# Fitting a minibinder to a strand edge of a Chromatiaceae attachment protein

The binder covers an exposed strand edge, the loop that follows it and one face of a neighbouring helix on a Chromatiaceae protein annotated as required for attachment to host cells. All structures and binding effects here are computed, not measured, and may be mistaken.

Target sequence: MKTWMLVASDARARLFEVANRNAPLNEVLDLVNPENRLQGKDLKTDKPGRAFDSLGGQRHATQTPVDPKEQSSIRFARRVVDELESGLHEHRFEALNVVASPHFLGLLRERMSDALGRAVKKEVTKDLTREDAAALKAHVAQLF

Starting binder, 77 residues: DEDGEPPLRYEEYEDGDIPPIFVVRNRHPGVQRILEKQRRAIDLLSGEEIIALFRELRKNPFKSDEILEKYLEKLEQ

A model of the two together, with the target as the first chain:
Amino acid sequence: MKTWMLVASDARARLFEVANRNAPLNEVLDLVNPENRLQGKDLKTDKPGRAFDSLGGQRHATQTPVDPKEQSSIRFARRVVDELESGLHEHRFEALNVVASPHFLGLLRERMSDALGRAVKKEVTKDLTREDAAALKAHVAQLF
Amino acid sequence: DEDGEPPLRYEEYEDGDIPPIFVVRNRHPGVQRILEKQRRAIDLLSGEEIIALFRELRKNPFKSDEILEKYLEKLEQ
Repeated sequence: MKTWMLVASDARARLFEVANRNAPLNEVLDLVNPENRLQGKDLKTDKPGRAFDSLGGQRHATQTPVDPKEQSSIRFARRVVDELESGLHEHRFEALNVVASPHFLGLLRERMSDALGRAVKKEVTKDLTREDAAALKAHVAQLF
Repeated sequence: DEDGEPPLRYEEYEDGDIPPIFVVRNRHPGVQRILEKQRRAIDLLSGEEIIALFRELRKNPFKSDEILEKYLEKLEQ
């Protein structure tokens, strides 16, 4: 069974072919969302009046649009799913294992076709996008 | 290889003023060292630096190792 593994967060997604337990991970695709880094890199904390931290007085009346960071994450999730759907349609894999941060996993799931959703065999809620190949292989071998 | 095909293909998905999403397609099995440099650069660079890096990589797909090393050397100062 051809198996792909996705390791993702709202800033980065890495796709691997998994040939067998003894083979090196073969990274086939890397997706990068710099927009999420622009906001995160410049932020320590939002200004005090931004949310309820300072009790700005009006909570629901002043917050209408979706958070720009969330919009960035949704756009990135859609791009990642597009690549997965293409791979599935082209028969590049039959099974998908997903390792992703909890929120981003939800964004991915919301956008998957029924067929792609059924191809997902395991989900692990961890952000491992920053691991080098050796560390990542050790994590993945334990999980799968 | 004497083919002239670059080992990695860098694609950019941009819509208006929204910062791009980059997609890197691995075309050769022998690129692991380059991919590890790329991973380290992405981990350490700001979003603006990542955009500059990937646009340079896209324009110079045969020089990816050199370009990545240049960016990583700046980070070690």

The binder's second strand pairs with target Val28, Asp30 and Val32, while its first helix lies across target Arg12, Arg14 and Glu27. Each mutant is built on and compared with the template, the best design so far. Every swap is in the binder, and residues are the binder's unless marked as the target's.

## The first helix and nearby loops

We begin with isoleucine 18 to asparagine, glutamine 32 to asparagine and isoleucine 42 to alanine. Ile18 rests on target Arg75, Gln32 grazes target Leu25 and Ala133, and Ile42 meets target Arg12, Val32 and Arg37. The mutant is predicted to bind more tightly and becomes the template. Asn18 hydrogen-bonds to target Arg75, Ala42 still touches target Arg12, and Glu36 gains a salt bridge to target Arg14. The new polar pairs may outweigh the lost packing.

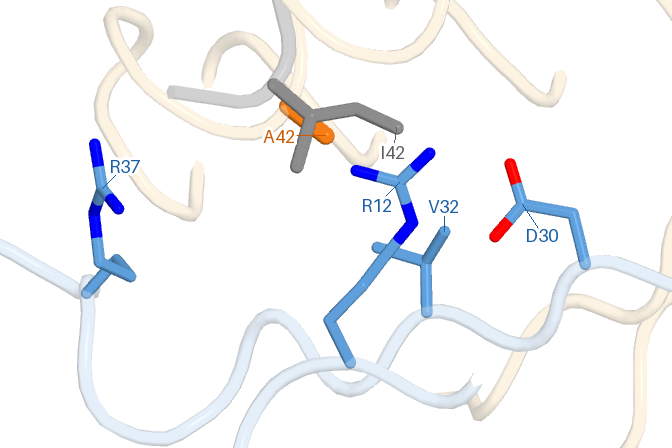
Isoleucine 42 to alanine near target Arg12, Val32 and Arg37, with the old side chain gray, the new one orange and target residues blue. The close-ups each come from a single predicted structure, whose polar contacts are dashed; the text counts only contacts that most of the models share.

Next come leucine 35 to phenylalanine and serine 46 to lysine, at positions touching target Glu27 and Gln39 respectively. Predicted binding is weaker. Phe35 also reaches target Asp30, while Lys46 only brushes target Arg37. A large ring may sit poorly between two carboxylates.

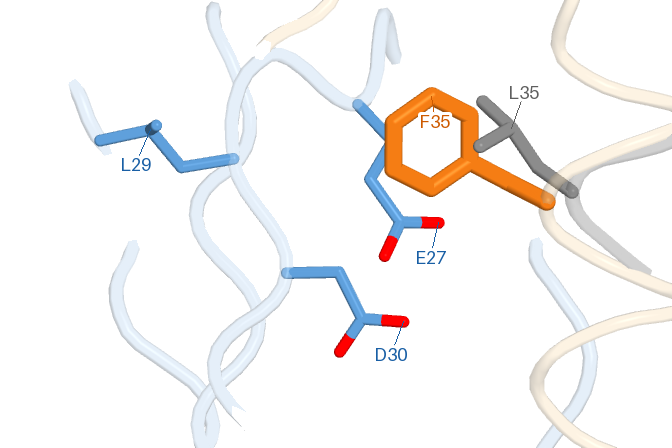
Leucine 35 to phenylalanine beside target Glu27 and Asp30.

## The paired strand and its flanks

This mutant combines valine 23 to isoleucine, arginine 25 to threonine, isoleucine 51 to valine and phenylalanine 54 to methionine. The originals pack against target Leu31, Leu29, Pro34 and Val32 respectively, and Arg25 pairs with target Glu83. It is predicted to bind more weakly. Ile23 adds contact with target Arg79, but Thr25 loses the salt bridge and Met54 hardly reaches target Val32; either loss could matter.

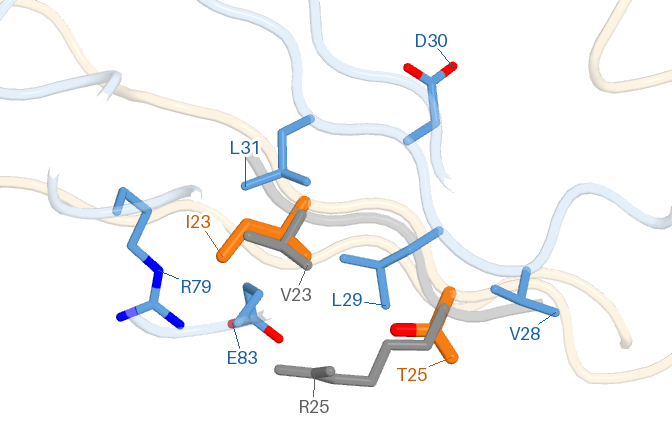
Valine 23 to isoleucine and arginine 25 to threonine near target Leu29, Leu31 and Glu83.

Now we take isoleucine 21 to glycine, asparagine 32 to serine and aspartate 43 to alanine. Ile21 lies on target Phe76 and Arg79, Asn32 skims target Leu25, and Asp43 meets target Arg37 and Arg130. Much weaker binding is predicted. Ala43 keeps its contacts and Ser32 has no steady partner. Gly21 is the likeliest cause, since it gives up a hydrophobic anchor and probably loosens the strand.

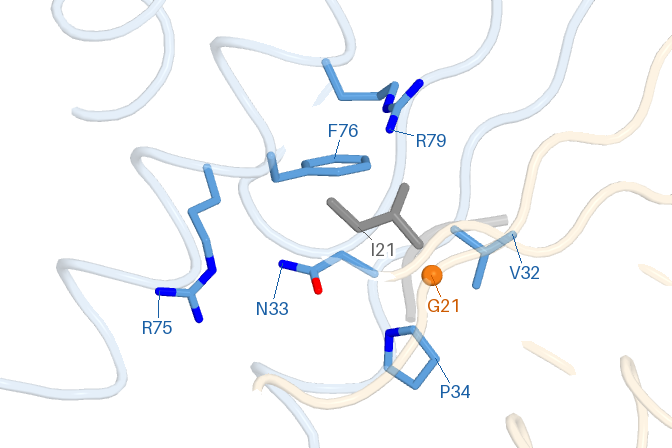
Isoleucine 21 to glycine near target Phe76 and Arg79.

Proline 20 to alanine accompanies leucine 35 to arginine and glutamate 48 to arginine. Pro20 grazes target Pro34, Leu35 touches target Glu27, and Glu48 packs against target Leu38 and Gln39, hydrogen-bonding to the latter's backbone. The mutant is predicted to bind far more weakly. Arg35 forms a salt bridge with target Glu27, but Arg48 largely leaves the loop and Asn18 loses its hydrogen bond. One new charge pair apparently cannot compensate.

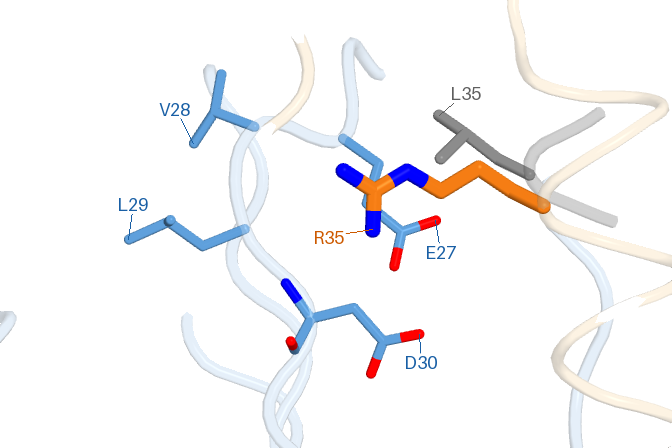
Leucine 35 to arginine beside target Glu27.

## Contacts around the target's arginines

Here the swaps are glutamate 36 to aspartate, aspartate 43 to glutamate, leucine 44 to glycine and isoleucine 51 to leucine. Glu36 bonds to target Arg14 and the Ala133 backbone; the others touch target Arg130, Arg37 and Pro34. The prediction is for weaker binding. Asp36 loses both bonds and sits near the like charge of target Asp132, suggesting it is too short. Gly44 may also destabilize the helix.

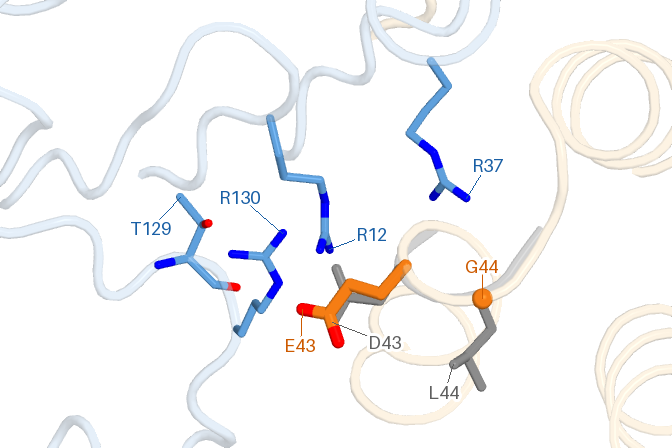
Aspartate 43 to glutamate and leucine 44 to glycine near target Arg37 and Arg130.

Another mutant carries isoleucine 21 to arginine, phenylalanine 22 to glutamate and alanine 42 to proline. Ile21 meets target Phe76 and Arg79, Phe22 target Val32 and Pro34, and Ala42 target Arg12. It is predicted to bind far more weakly, and its placement is too uncertain to assign contacts. Charging two hydrophobic positions and putting proline in a helix could each be disruptive.

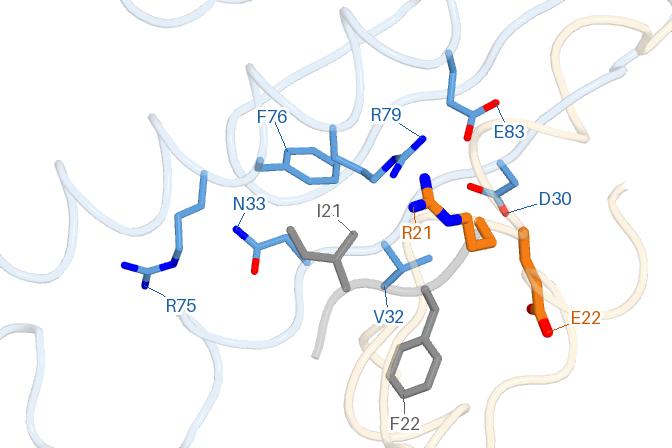
Isoleucine 21 to arginine and phenylalanine 22 to glutamate, overlaid on the template's pose near target Val32, Phe76 and Arg79.

We then try arginine 25 to lysine and serine 46 to threonine. Arg25 contacts target Leu29 and Glu83, and Ser46 target Gln39. Predicted binding is essentially unchanged, so the template stays. Both replacements keep those contacts, including the salt bridge, suggesting that either long, positive side chain serves at 25.

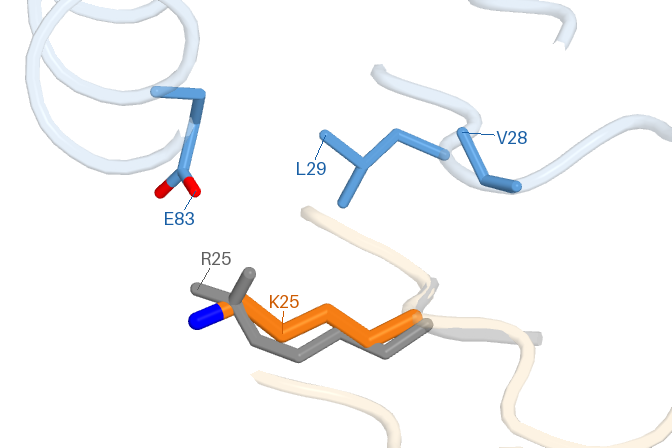
Arginine 25 to lysine near target Leu29 and Glu83.

## The margins of the interface

Valine 31 to aspartate comes with leucine 45 to methionine. Val31 has no lasting partner, and Leu45 bonds through its backbone to target Arg37. This mutant is predicted to bind more tightly and takes over as template. Contacts at both positions are unchanged, so any effect is probably indirect: Pro29 now touches target Val28, Ile21 target Arg75, and Asn32 the target Leu25 backbone.

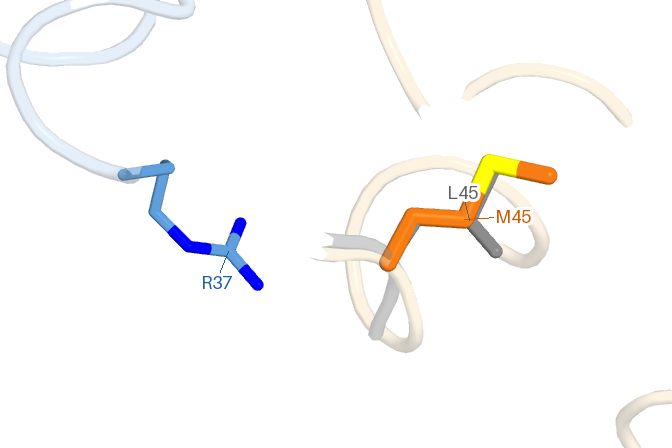
Leucine 45 to methionine beside target Arg37.

The following swaps are phenylalanine 22 to serine, leucine 35 to phenylalanine and aspartate 43 to glutamate. Phe22 covers target Pro34, Leu35 touches target Glu27, and Asp43 bonds to target Arg12 and Arg37. Predicted binding is far weaker. Ser22 keeps the strand pairing but leaves the proline, and Glu43 loses both bonds. The wider reach of Phe35, to target Leu29 and Asp30, apparently cannot offset this.

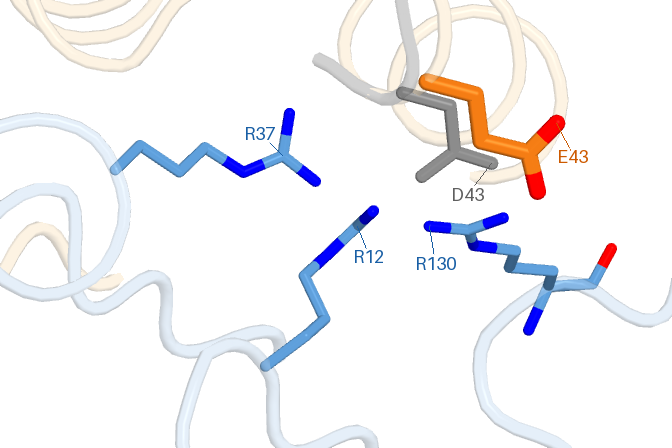
Aspartate 43 to glutamate near target Arg12, Arg37 and Arg130.

Next are tyrosine 10 to valine, tyrosine 13 to valine, phenylalanine 62 to tyrosine and lysine 74 to glutamate. Only Tyr13 has a steady partner, target Arg79. Tighter binding is predicted, and this becomes the template. Val13 keeps that contact, while Gly30 gains a hydrogen bond to target Asn26 and Gln38 one to target Arg12. Other contacts lapse, including Phe22 with target Pro34, so the cause is unclear.

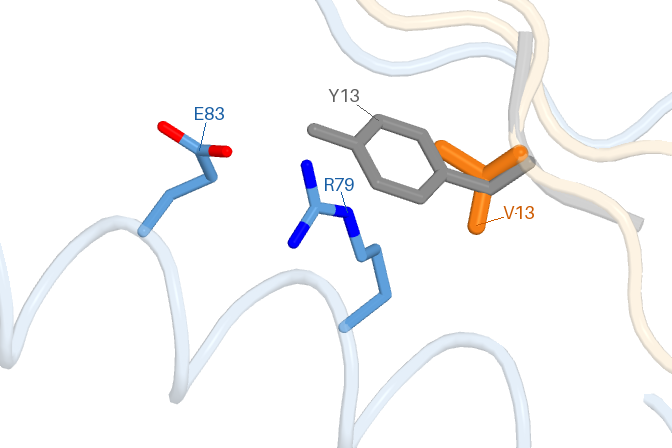
Tyrosine 13 to valine near target Arg79 and Glu83.

## The ends of the paired strand

Arginine 25 to aspartate joins asparagine 26 to serine and glycine 30 to histidine. Arg25 pairs with target Glu83, Asn26 bonds to the backbone of target Glu27 and Val28, and Gly30 to target Asn26. The mutant is predicted to bind much more weakly. All these bonds disappear, as if this end of the strand peels away.

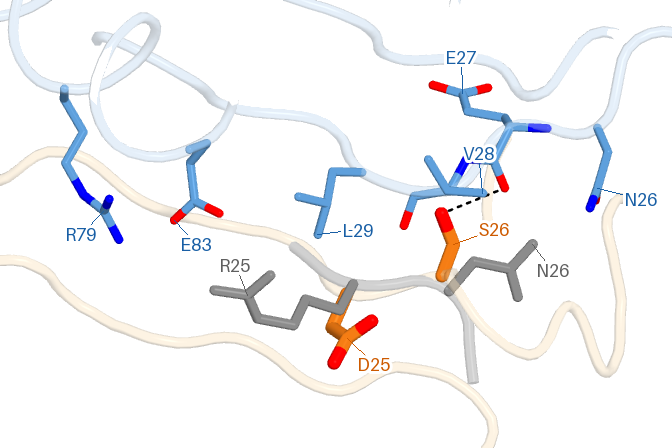
Arginine 25 to aspartate and asparagine 26 to serine near target Glu27, Val28 and Glu83.

At the other end are asparagine 18 to glutamate, phenylalanine 22 to leucine, serine 46 to tyrosine and glutamate 48 to leucine. The originals meet target Arg75, Val32, Arg37 and the Leu38–Gln39 pair respectively. Far weaker binding is predicted. Leu22 and Tyr46 find target Pro34 and Gln39, but Glu18 approaches the like charge of target Glu35 and Leu48 loses the loop. Those last two changes plausibly dominate.

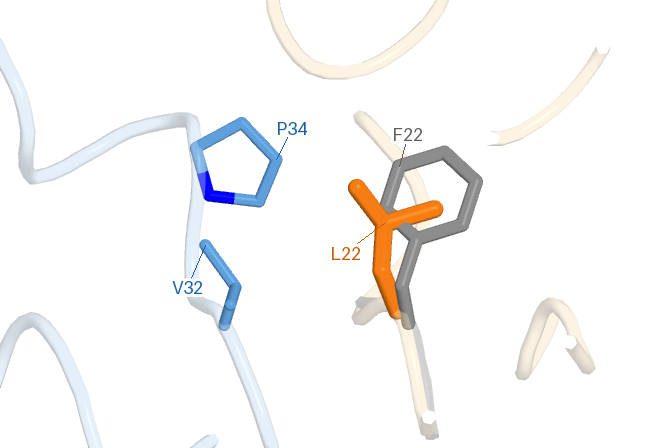
Phenylalanine 22 to leucine near target Val32 and Pro34.

## The first helix and the strand beside it

Proline 19 to asparagine is paired with arginine 39 to glutamate. Pro19 rests on target Glu35 and Leu38; Arg39 lies along target Arg12, Arg14 and Arg130, bonding to the last one's backbone. Predicted binding is much weaker. Glu39 forms salt bridges with target Arg12 and Arg14 but nears target Glu27 and Asp30. Glu36 loses its salt bridge and Asn19 leaves target Leu38. Reversing a charge on this mixed surface seems to trade attractions for repulsions.

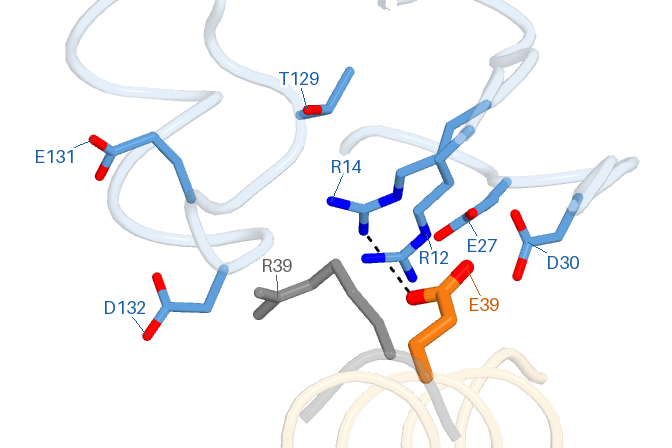
Arginine 39 to glutamate among target Arg12, Arg14, Glu27 and Asp30.

We turn to leucine 35 to histidine and glutamine 38 to tryptophan. Leu35 touches target Glu27, and Gln38 hydrogen-bonds to target Arg12 and Asp30. The mutant is predicted to bind far more weakly. The new rings bond to target Glu27 and Asp30, yet Glu36 and Arg39 lose contacts, perhaps because the bulk shifts the helix.

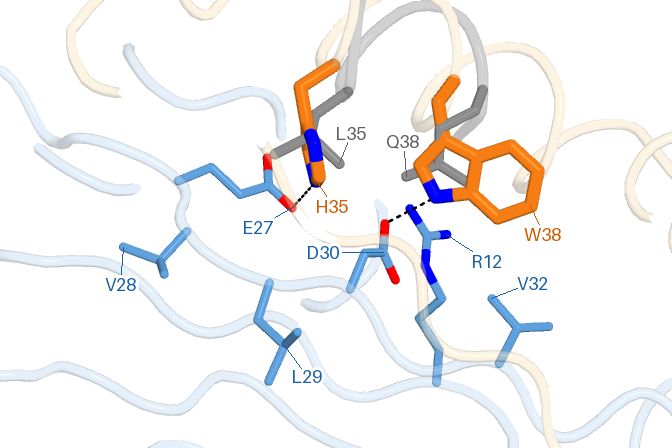
Leucine 35 to histidine and glutamine 38 to tryptophan near target Arg12, Glu27 and Asp30.

Valine 13 to tyrosine comes with asparagine 18 to glycine, phenylalanine 22 to serine and glutamine 38 to leucine. The originals contact target Arg79, Arg75, Val32 and the Arg12–Asp30 pair respectively. Binding is predicted to be much weaker. Tyr13 and Ser22 keep their contacts, but Gly18 barely reaches its partner and Leu38 cannot make glutamine's hydrogen bonds, both plausible costs.

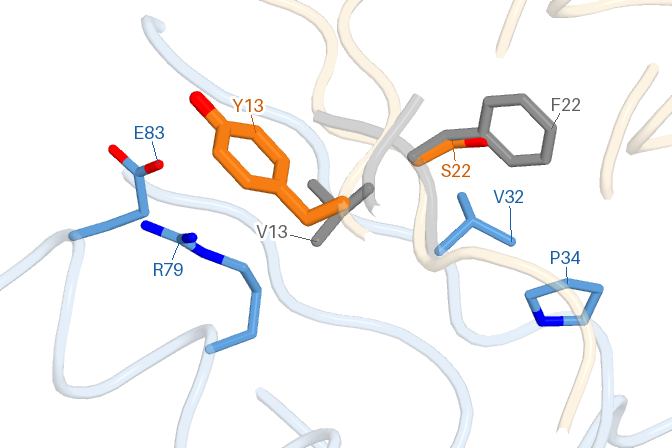
Phenylalanine 22 to serine and valine 13 to tyrosine near target Val32, Pro34 and Arg79.

## The target's helix face and loop

Here we have valine 13 to methionine, arginine 25 to histidine and isoleucine 50 to arginine, at positions facing target Arg79, Glu83 and Pro34. The mutant is predicted to bind more weakly. Met13 holds its contact and Arg50 bonds to the target Pro34 backbone. However, His25, shorter and mostly neutral, loses the salt bridge, which may explain the drop.

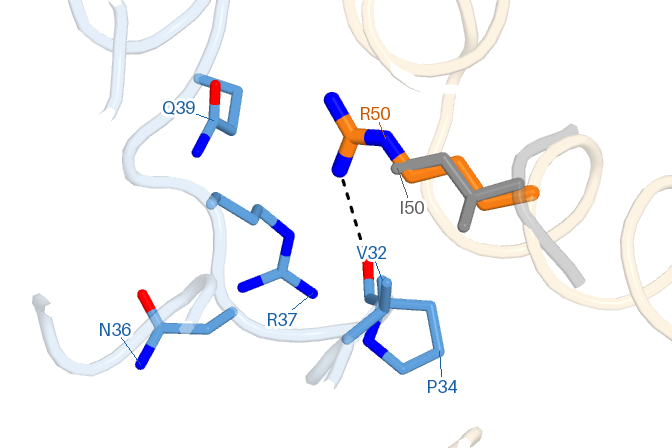
Isoleucine 50 to arginine near target Pro34 and Arg37.

Glutamate 11 to glutamine accompanies valine 23 to leucine and glutamine 38 to asparagine. Glu11 pairs with target Arg79, Val23 packs against target Leu29 and Leu31, and Gln38 bridges target Arg12 and Asp30. Weaker binding is predicted. Leu23 extends to target Arg79 and Glu83, but Gln11 loses the salt bridge and Asn38 seems too short for either hydrogen bond.

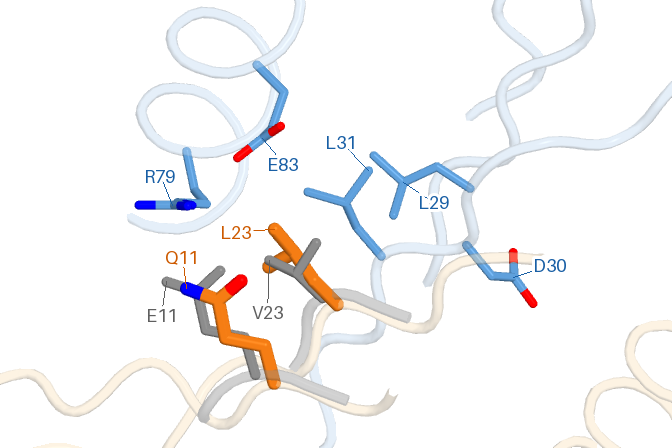
Valine 23 to leucine and glutamate 11 to glutamine near target Leu31, Arg79 and Glu83.

## What the target wants

The best design carries Val10, Val13, Asn18, Asp31, Asn32, Ala42, Met45, Tyr62 and Glu74. It is predicted to bind far more tightly than the start, with a confidently modelled interface.

Final binder: DEDGEPPLRVEEVEDGDNPPIFVVRNRHPGDNRILEKQRRAADLMSGEEIIALFRELRKNPYKSDEILEKYLEELEQ

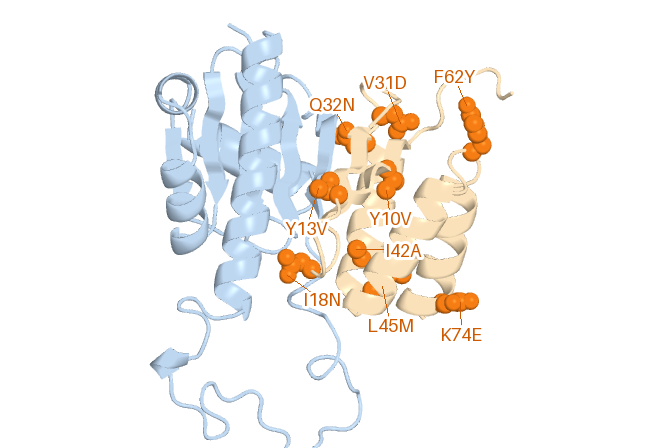
The final complex, target pale blue and binder pale orange, with side chains that differ from the start as orange spheres.

Because swaps come in groups, preferences at single positions are inferences. The predictions favor intact backbone pairing from Phe22, Val24 and Asn26 to the target's strand edge. Around it they favor hydrophobic side chains: Ile21 on target Phe76, Val23 on target Leu29 and Leu31, Phe54 on target Val32, and the ring of Phe22, although its own packing comes and goes.

Among polar groups, they favor arginine or lysine at 25 for target Glu83, glutamate at 11, 36 and 48 for target Arg79, Arg14 and Gln39, and glutamine at 38 between target Arg12 and Asp30. Leu35 and Arg39 are best kept, and a small residue is accommodated at 42. The predictions argue against glycine or charge at 21, rings at 35 or 38, shortened polar side chains, and new salt bridges that cost existing contacts.